# Mutations in an antibody Fv designed against chloroplast IF-1

The target was the S1-like domain of chloroplastic translation initiation factor IF-1 from *Mesembryanthemum crystallinum*.

Target sequence: GGSPSVQEQKWIHEGVITESLPNGMFWVKLDNCEDLVLGYISGRIRRSFIRVLPGDRVKIEVSRYDSTRGRITYRLR

Starting Fv, numbered sequentially along its heavy (H:) and light (L:) chains: VH: QVQLQESGPGLVKPSQTLSLTCSFSGFSSSFSSIDAGWIRQPSGKGLEWLAHILKSGRKLYNPSLKSRLTISKDTSKNQVSLKITSVTAADTAVYFCARLAYKPLGFASWGQGTLVTVSS VL: DIQMTQSTSSLSASVGDRVTITCRASQSIMDLLNWYQQKPGKAVKLLIYWASKLQSGVPSRFSGSGSGTDYTLTISSLQQEDFATYFCQQALSLPYTFGQGTKLEIK

Computed backbone of the complex, before any changes:
């Protein structure tokens, strides 16, 4: 497989949407910790008209410099 | 009602390490579930976020000061501490501790602040 | 870093006045904007979060509005206890950053 660099892989996490918020934002509980991350939907998700709802599993890009915020890039099933 | 009280040295000499402690009391839920942080205000100036520590133990620092900051949490004493190494006159400020909440998203409870002066 | 600007550093008003305080972000902050009240010798108080939501225990004369980069705190009828310094703060990304403050003084 053509995996991205190790550093890029560390930034991509999976979690569950726990609450919908205004302006395309959501609380996401990451699988690997108890902390909540404020996630916002990516332009790709928005342009694709994909809806995310509480209970959905998502992929989220979390900055290693600001791990309390992330960009939701993919809705999982 | 949760109460926060800062404790600090008052006066620190340049190049030394500034140590601050925030004591929490009056909280009905477990201290281990509290997210907390530090904000400072130089005289006549705005507020500057320094660091916070999450309930998981994860620590987050202002990048402009990250190499000099250490935040820690002592659940047995209900305390959150901050150390700032290699202080200069630019570190003179009132230092506040605050409880970070995610609902509302912000610093929901603050201490009254403690003045730290860096002077030779 | 996201810069927060409060263009007015000091504002004079009388009890009963309607007062507006403005705050501008250097980029869109998607309504993740808080307002705080600071009085000398007292703990800072959260007034408004998420641009427009009133914190529990804060009088209803306080309100917030705005979107994108431009935000406003309004006090609909100023009371004696409202003379203080008011700060905006963005909560979109670290480092959290604050406006310089607007001091509201009695006329």
């Amino acid at each position: 497989g053509g995996s991205p660099s190790v550093q890029e892989q560390k930034w991509i996490h999976e979690g569950v949407i726990t609450e919908s918020l205004p302006n395309g934002m959501f609380w996401v509980k990451l699988d690997n910790c108890e902390d909540l991350v404020l996630g916002y939907i990516s332009g790709r998700i928005r342009r694709s008209f994909i809806r995310v709802l509480p209970g959905d599993r998502v992929k989220i890009e979390v900055s290693r410099y600001d791990s309390t915020r992330g960009r939701i890039t993919y809705r999982l099933r | 009602q949760v109460q926060l009280q800062e404790s600090g040295p008052g006066l620190v000499k340049p190049s030394q390490t500034l140590s601050l402690t925030c004591s929490f009391s009056g909280f009905s839920s477990s201290f281990s579930s509290i997210d907390a942080g530090w904000i400072r205000q130089p005289s006549g100036k705005g507020l500057e976020w320094l660091a916070h520590i999450l309930k998981s133990g994860r620590k987050l620092y202002n990048p402009s000061l990250k190499s000099r900051l250490t935040i820690s949490k002592d659940t047995s004493k209900n305390q959150v501490s901050l150390k700032i190494t290699s202080v200069t006159a630019a570190d003179t400020a009132v230092y506040f501790c605050a409880r970070l909440a995610y609902k509302p998203l912000g610093f929901a409870s603050w201490g009254q602040g403690t003045l730290v002066t860096v002077s030779s | 870093d996201i810069q927060m600007t409060q263009s007015t550093s000091s504002l004079s008003a009388s009890v009963g006045d309607r007062v507006t305080i403005t705050c501008r972000a250097s980029q869109s902050i998607m309504d993740l904007l808080n307002w705080y009240q600071q009085k000398p010798g007292k703990a800072v108080k959260l007034l408004i979060y998420w641009a427009s939501k009133l914190q529990s225990g804060v009088p209803s004369r306080f309100s917030g509005s705005g979107s994108g980069t431009d935000y406003t705190l309004t006090i609909s009828s100023l009371q004696q206890e409202d003379f203080a310094t008011y700060f905006c703060q963005q909560a979109l990304s670290l480092p959290y950053t604050f406006g310089q403050g607007t001091k509201l003084e009695i006329k």

All structures and binding outcomes were computational estimates, and none was measured.

## H:serine 29 to glycine, L:alanine 91 to glycine and L:tyrosine 96 to tryptophan

These mutations in CDR-H1 and CDR-L3 were predicted to impair binding slightly. L:Tyr96 had hydrogen-bonded to target Arg69, whereas tryptophan only grazed it and neighbouring Thr68. L:Gly91 kept the backbone bond to Arg69, and H:29 made no stable contact. Losing the tyrosine hydroxyl may have mattered, although that change was not isolated. The starting design remained the baseline.

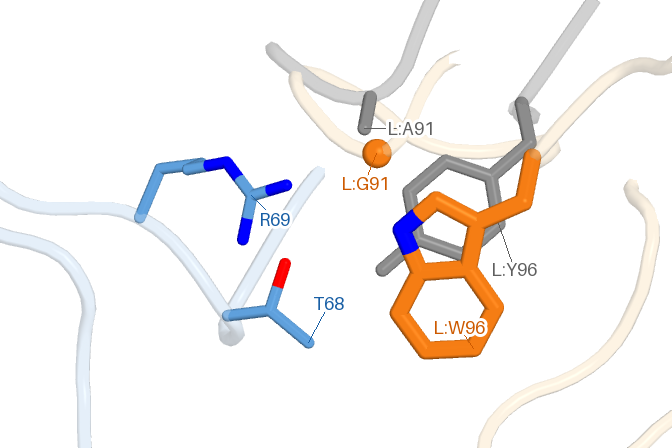
L:tyrosine 96 to tryptophan and L:alanine 91 to glycine, with old side chains gray, new ones orange, and target Thr68 and Arg69 blue. These views use one predicted model apiece and draw its polar contacts as dashes; a bond that most other predictions lack is treated as absent in the text.

## H:serine 33 to glutamate, H:aspartate 35 to glutamate and L:methionine 30 to phenylalanine

Predicted binding was essentially unchanged by this CDR-H1 and CDR-L1 variant, which was not retained. L:Phe30 preserved methionine's contacts with target Asn23 and Met25 and added packing against Asn23, but L:Trp50 lost its packing against Met25. H:Glu33 made no stable contact, while H:Glu35 approached the like-charged target Asp35. Opposing effects may have cancelled.

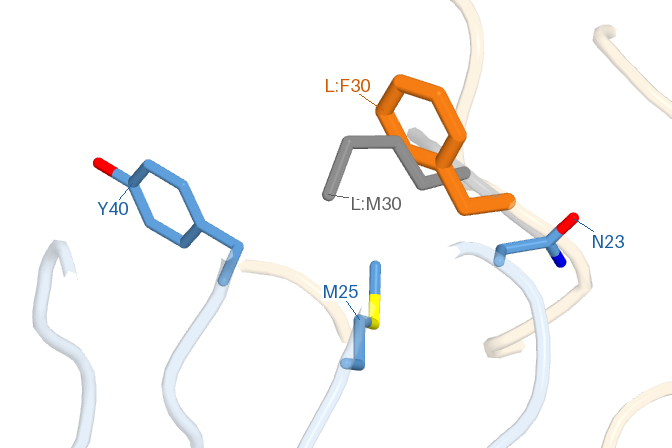
L:methionine 30 to phenylalanine, with target Asn23, Met25 and Tyr40.

## H:arginine 58 to threonine

Threonine at this CDR-H2 position made little predicted difference, and the baseline stood. Arginine had hydrogen-bonded to and rested against target Ser67, whereas the shorter threonine merely brushed target Arg64. The pose shifted, and a new salt bridge from H:Lys55 to target Asp35 possibly compensated.

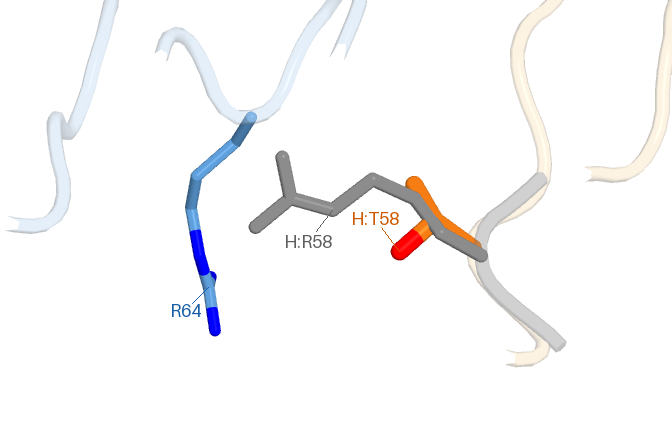
H:arginine 58 to threonine near target Arg64, with the old binder superimposed on the new pose.

## L:leucine 32 to phenylalanine

A large predicted loss followed this CDR-L1 mutation, and leucine was kept. L:Leu32 had nestled against target Met25 and Leu38, but with phenylalanine the complex could not be modelled confidently. Both side chains are hydrophobic, which suggested that the larger, rigid ring did not fit the available space.

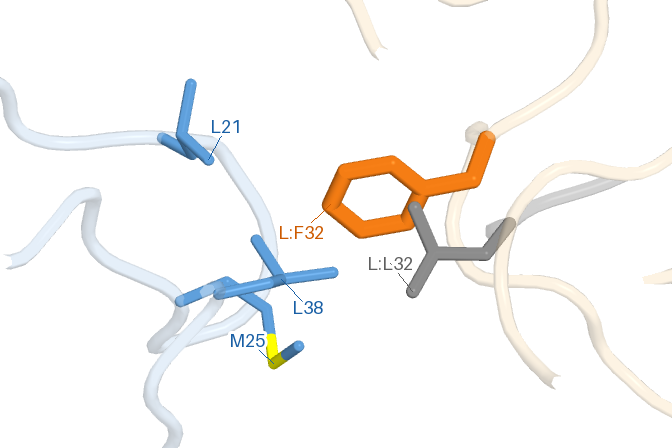
L:leucine 32 to phenylalanine, with target Leu21, Met25 and Leu38.

## L:aspartate 31 to asparagine

Removing this CDR-L1 charge left predicted binding about level, and the mutation was set aside. Aspartate's hydrogen bond to target Asn23 gave way to a marginal contact, and CDR-L3 lost its hydrogen bonds to target Arg69. These bonds may have contributed little overall, as often happens when water competes for polar groups.

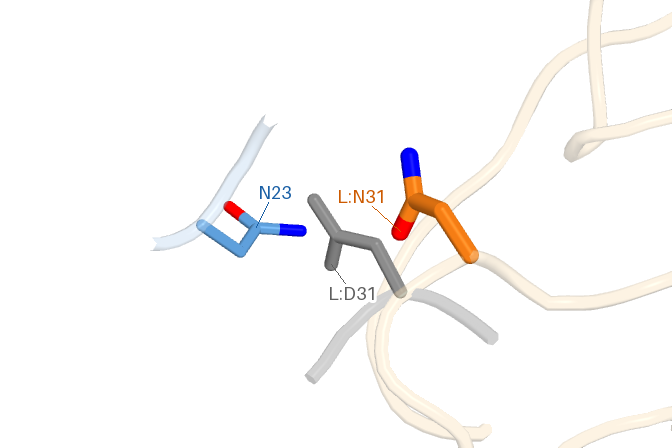
L:aspartate 31 to asparagine beside target Asn23.

## H:aspartate 35 to glutamate

Alone, this CDR-H1 mutation gave a slight predicted gain and entered the baseline. Aspartate had made no stable contact, while the longer glutamate came near target Asp35, an ordinarily repulsive pairing that did not explain the result. New packing between H:Leu54 and target Thr68 hinted at an indirect benefit.

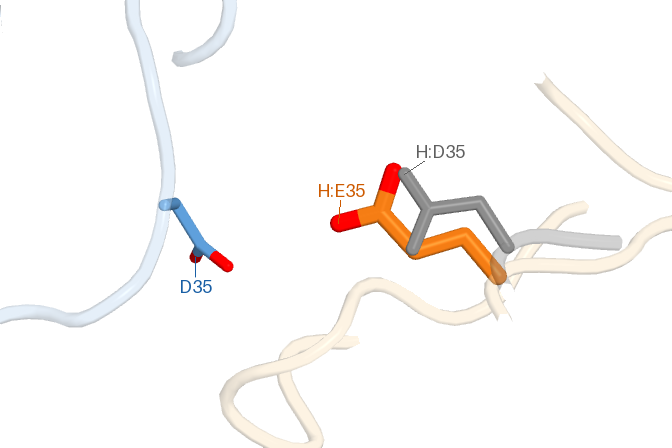
H:aspartate 35 to glutamate, with the target's Asp35.

## H:leucine 54 to arginine, L:aspartate 31 to asparagine and L:lysine 53 to arginine

The combination was predicted to be neutral and was not adopted. In CDR-H2, H:Arg54 kept leucine's packing against target Asp35 and traded that against Thr68 for hydrogen bonds to the target backbone at Leu36 and Ser67. L:Asn31 lost the bond to target Asn23, and L:Arg53 in CDR-L2 scarcely reached target Pro22. Loss of the salt bridge between H:Lys103 and target Glu19 may have offset the new bonds.

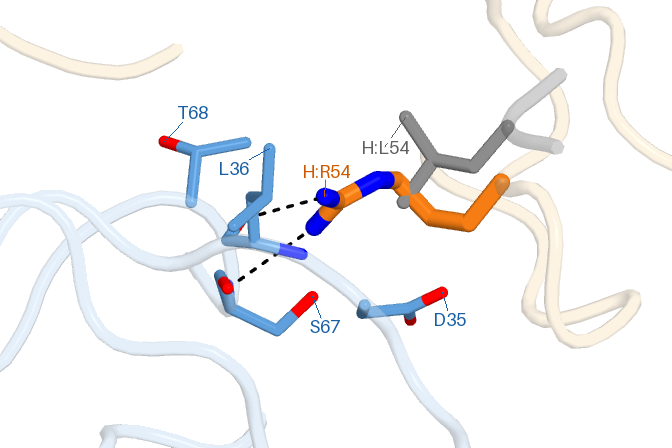
H:leucine 54 to arginine, with target Asp35, Leu36, Ser67 and Thr68.

## L:methionine 30 to arginine and L:aspartate 31 to glycine

No appreciable change was predicted for this CDR-L1 pair, so the baseline was kept. L:Arg30 lay against target Met25, as methionine had, and its backbone bonded to target Asn23, but its charge approached target Arg46. Glycine gave up aspartate's bond to Asn23, plausibly making the exchange an even one.

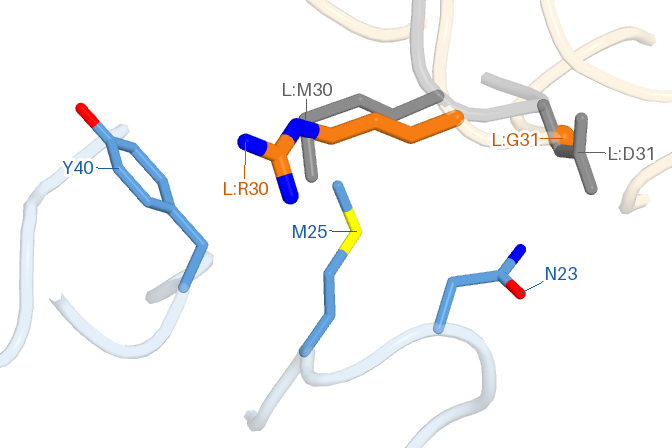
L:methionine 30 to arginine and L:aspartate 31 to glycine, with target Asn23, Met25 and Tyr40.

## L:methionine 30 to phenylalanine and L:aspartate 31 to asparagine

Together these mutations were predicted to impair binding, and they were discarded. L:Phe30 retained packing against target Met25 and made a backbone bond to target Asn23, while L:Asn31 lost aspartate's hydrogen bond. L:Trp50 again lost its packing against Met25. Each mutation had appeared in a neutral variant of the earlier baseline, so individually tolerable disturbances may have accumulated.

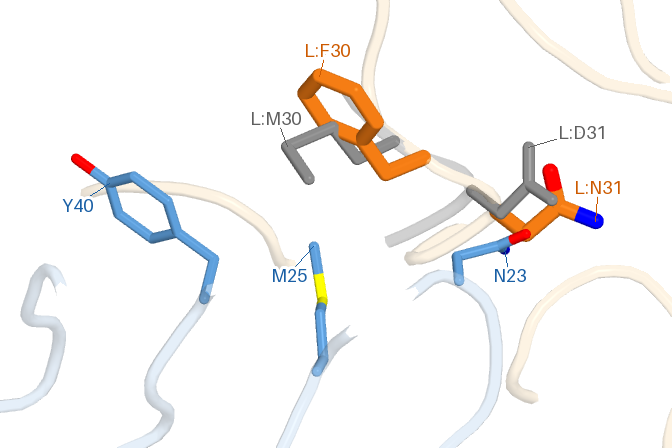
L:methionine 30 to phenylalanine and L:aspartate 31 to asparagine, with target Asn23, Met25 and Tyr40.

## L:tryptophan 50 to valine

Valine at this CDR-L2 position brought a predicted loss and was not carried forward. Tryptophan had covered target Leu21, Pro22, Met25 and Leu38, whereas valine reached only Pro22. This nonpolar patch appeared to need a broad side chain, and hydrophobicity alone seemed insufficient.

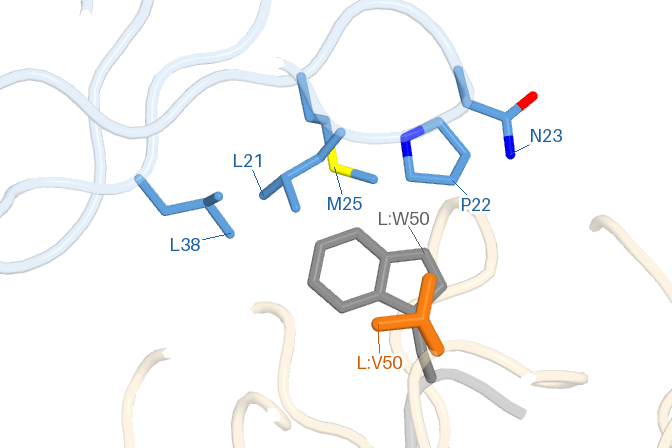
L:tryptophan 50 to valine, with target Leu21, Pro22, Asn23, Met25 and Leu38.

## H:proline 104 to leucine, H:glycine 106 to arginine and L:methionine 30 to arginine

This variant was predicted to improve binding and became the baseline. L:Arg30 extended methionine's packing from target Met25 to Tyr40 and hydrogen-bonded with target Asn23, despite the nearby positive charge of target Arg46. Neither mutated CDR-H3 position made stable contact before or after, but neighbouring H:Lys103 gained packing against target Trp27 and Leu36. Replacing constrained proline and flexible glycine may have reshaped that loop, although no single mutation could be credited.

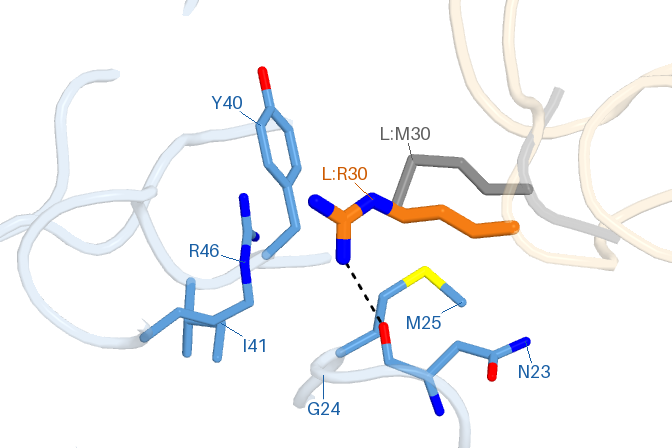
L:methionine 30 to arginine, with target Asn23, Gly24, Met25, Tyr40, Ile41 and Arg46.

## H:lysine 59 to threonine, L:aspartate 31 to glycine and L:lysine 53 to arginine

Predicted binding held steady, and the variant was not retained. Neither H:59 in CDR-H2 nor L:53 engaged the target consistently, before or after. Glycine removed the bond from L:31 to target Asn23, and L:Trp50 lost some packing, perhaps balanced by H:Tyr102 settling against target Leu36.

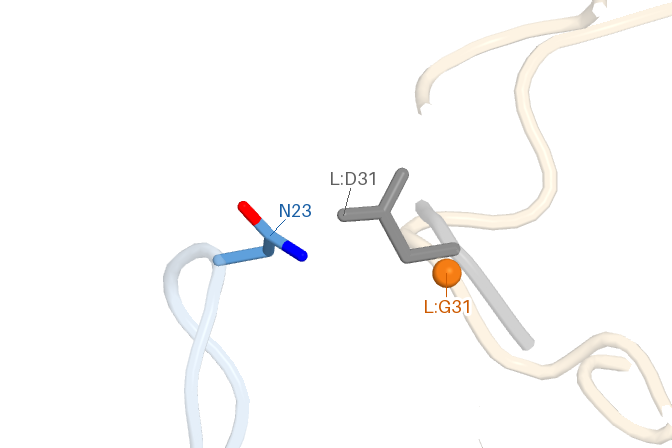
L:aspartate 31 to glycine beside target Asn23.

## H:alanine 101 to glutamate and L:aspartate 31 to glycine

A predicted gain carried both mutations into the baseline. H:Glu101 in CDR-H3, like alanine, had no stable target contact, and L:Gly31 again forfeited the bond to target Asn23. H:Tyr102 gained packing against target Leu36, but had also done so in the preceding neutral variant. The contacts therefore left the gain unexplained, and neither mutation was tested alone.

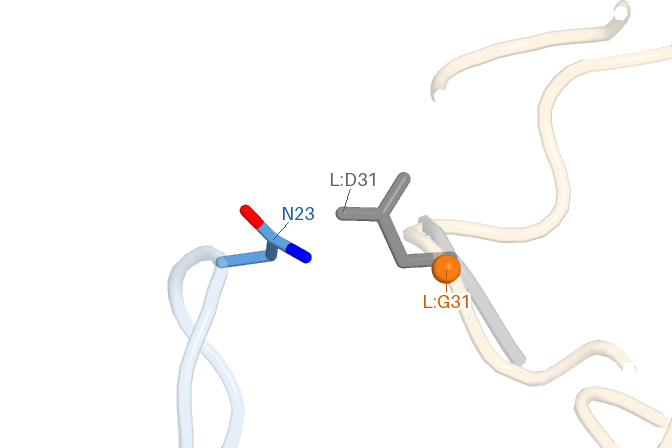
L:aspartate 31 to glycine, shown with target Asn23.

## H:leucine 54 to arginine

By itself, arginine at this CDR-H2 position had no clear predicted effect, and leucine stayed. Leucine had only skimmed target Asp35 and Thr68, whereas arginine formed a salt bridge with Asp35. However, H:Ser56 lost its hydrogen bond to that aspartate and H:Tyr102 its contacts with target Leu36, so the bridge seemed to replace existing interactions without net benefit.

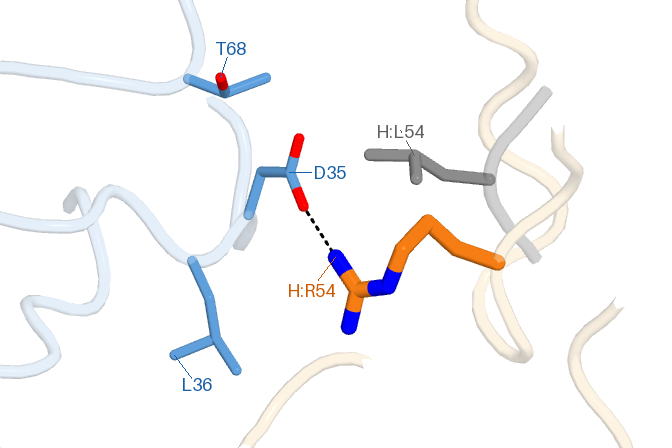
H:leucine 54 to arginine, with target Asp35, Leu36 and Thr68.

## The final design and the target's preferences

The best design overall was: VH: QVQLQESGPGLVKPSQTLSLTCSFSGFSSSFSSIEAGWIRQPSGKGLEWLAHILKSGRKLYNPSLKSRLTISKDTSKNQVSLKITSVTAADTAVYFCARLEYKLLRFASWGQGTLVTVSS VL: DIQMTQSTSSLSASVGDRVTITCRASQSIRGLLNWYQQKPGKAVKLLIYWASKLQSGVPSRFSGSGSGTDYTLTISSLQQEDFATYFCQQALSLPYTFGQGTKLEIK

It carried H:Glu35, H:Glu101, H:Leu104, H:Arg106, L:Arg30 and L:Gly31. Its predicted gain over the start was large, and its interface was modelled with moderate confidence.

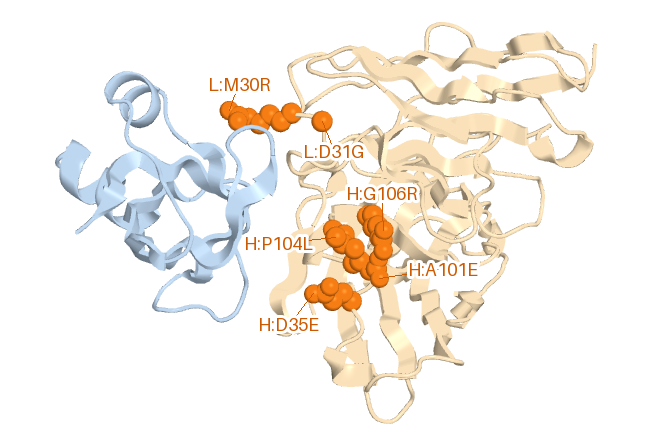
The final complex, with the target pale blue, the binder pale orange and side chains differing from the start as orange spheres.

The predictions favored well-fitted hydrophobic cover around target Leu21, Pro22 and Met25, with a broad aromatic at L:50 and leucine at L:32. Beside them, arginine at L:30 combined packing with hydrogen bonding to target Asn23, although it accompanied a predicted gain only alongside CDR-H3 mutations.

In CDR-H3, aromatic H:Tyr102, H:Lys103 and aliphatic H:Leu105 lay against target Trp27, with the lysine also pairing with target Glu19. These residues were never varied, but both clear predicted gains included mutations next to them. Polar H:Ser56 and H:Arg58 met target Asp35, while L:Tyr96 and the CDR-L3 backbone held target Arg69.

The predictions argued against valine at L:50, phenylalanine at L:30 paired with asparagine at L:31, and especially phenylalanine at L:32. The hydrogen bonds from L:31 and H:58 appeared dispensable, and an added salt bridge at H:54 brought no predicted advantage.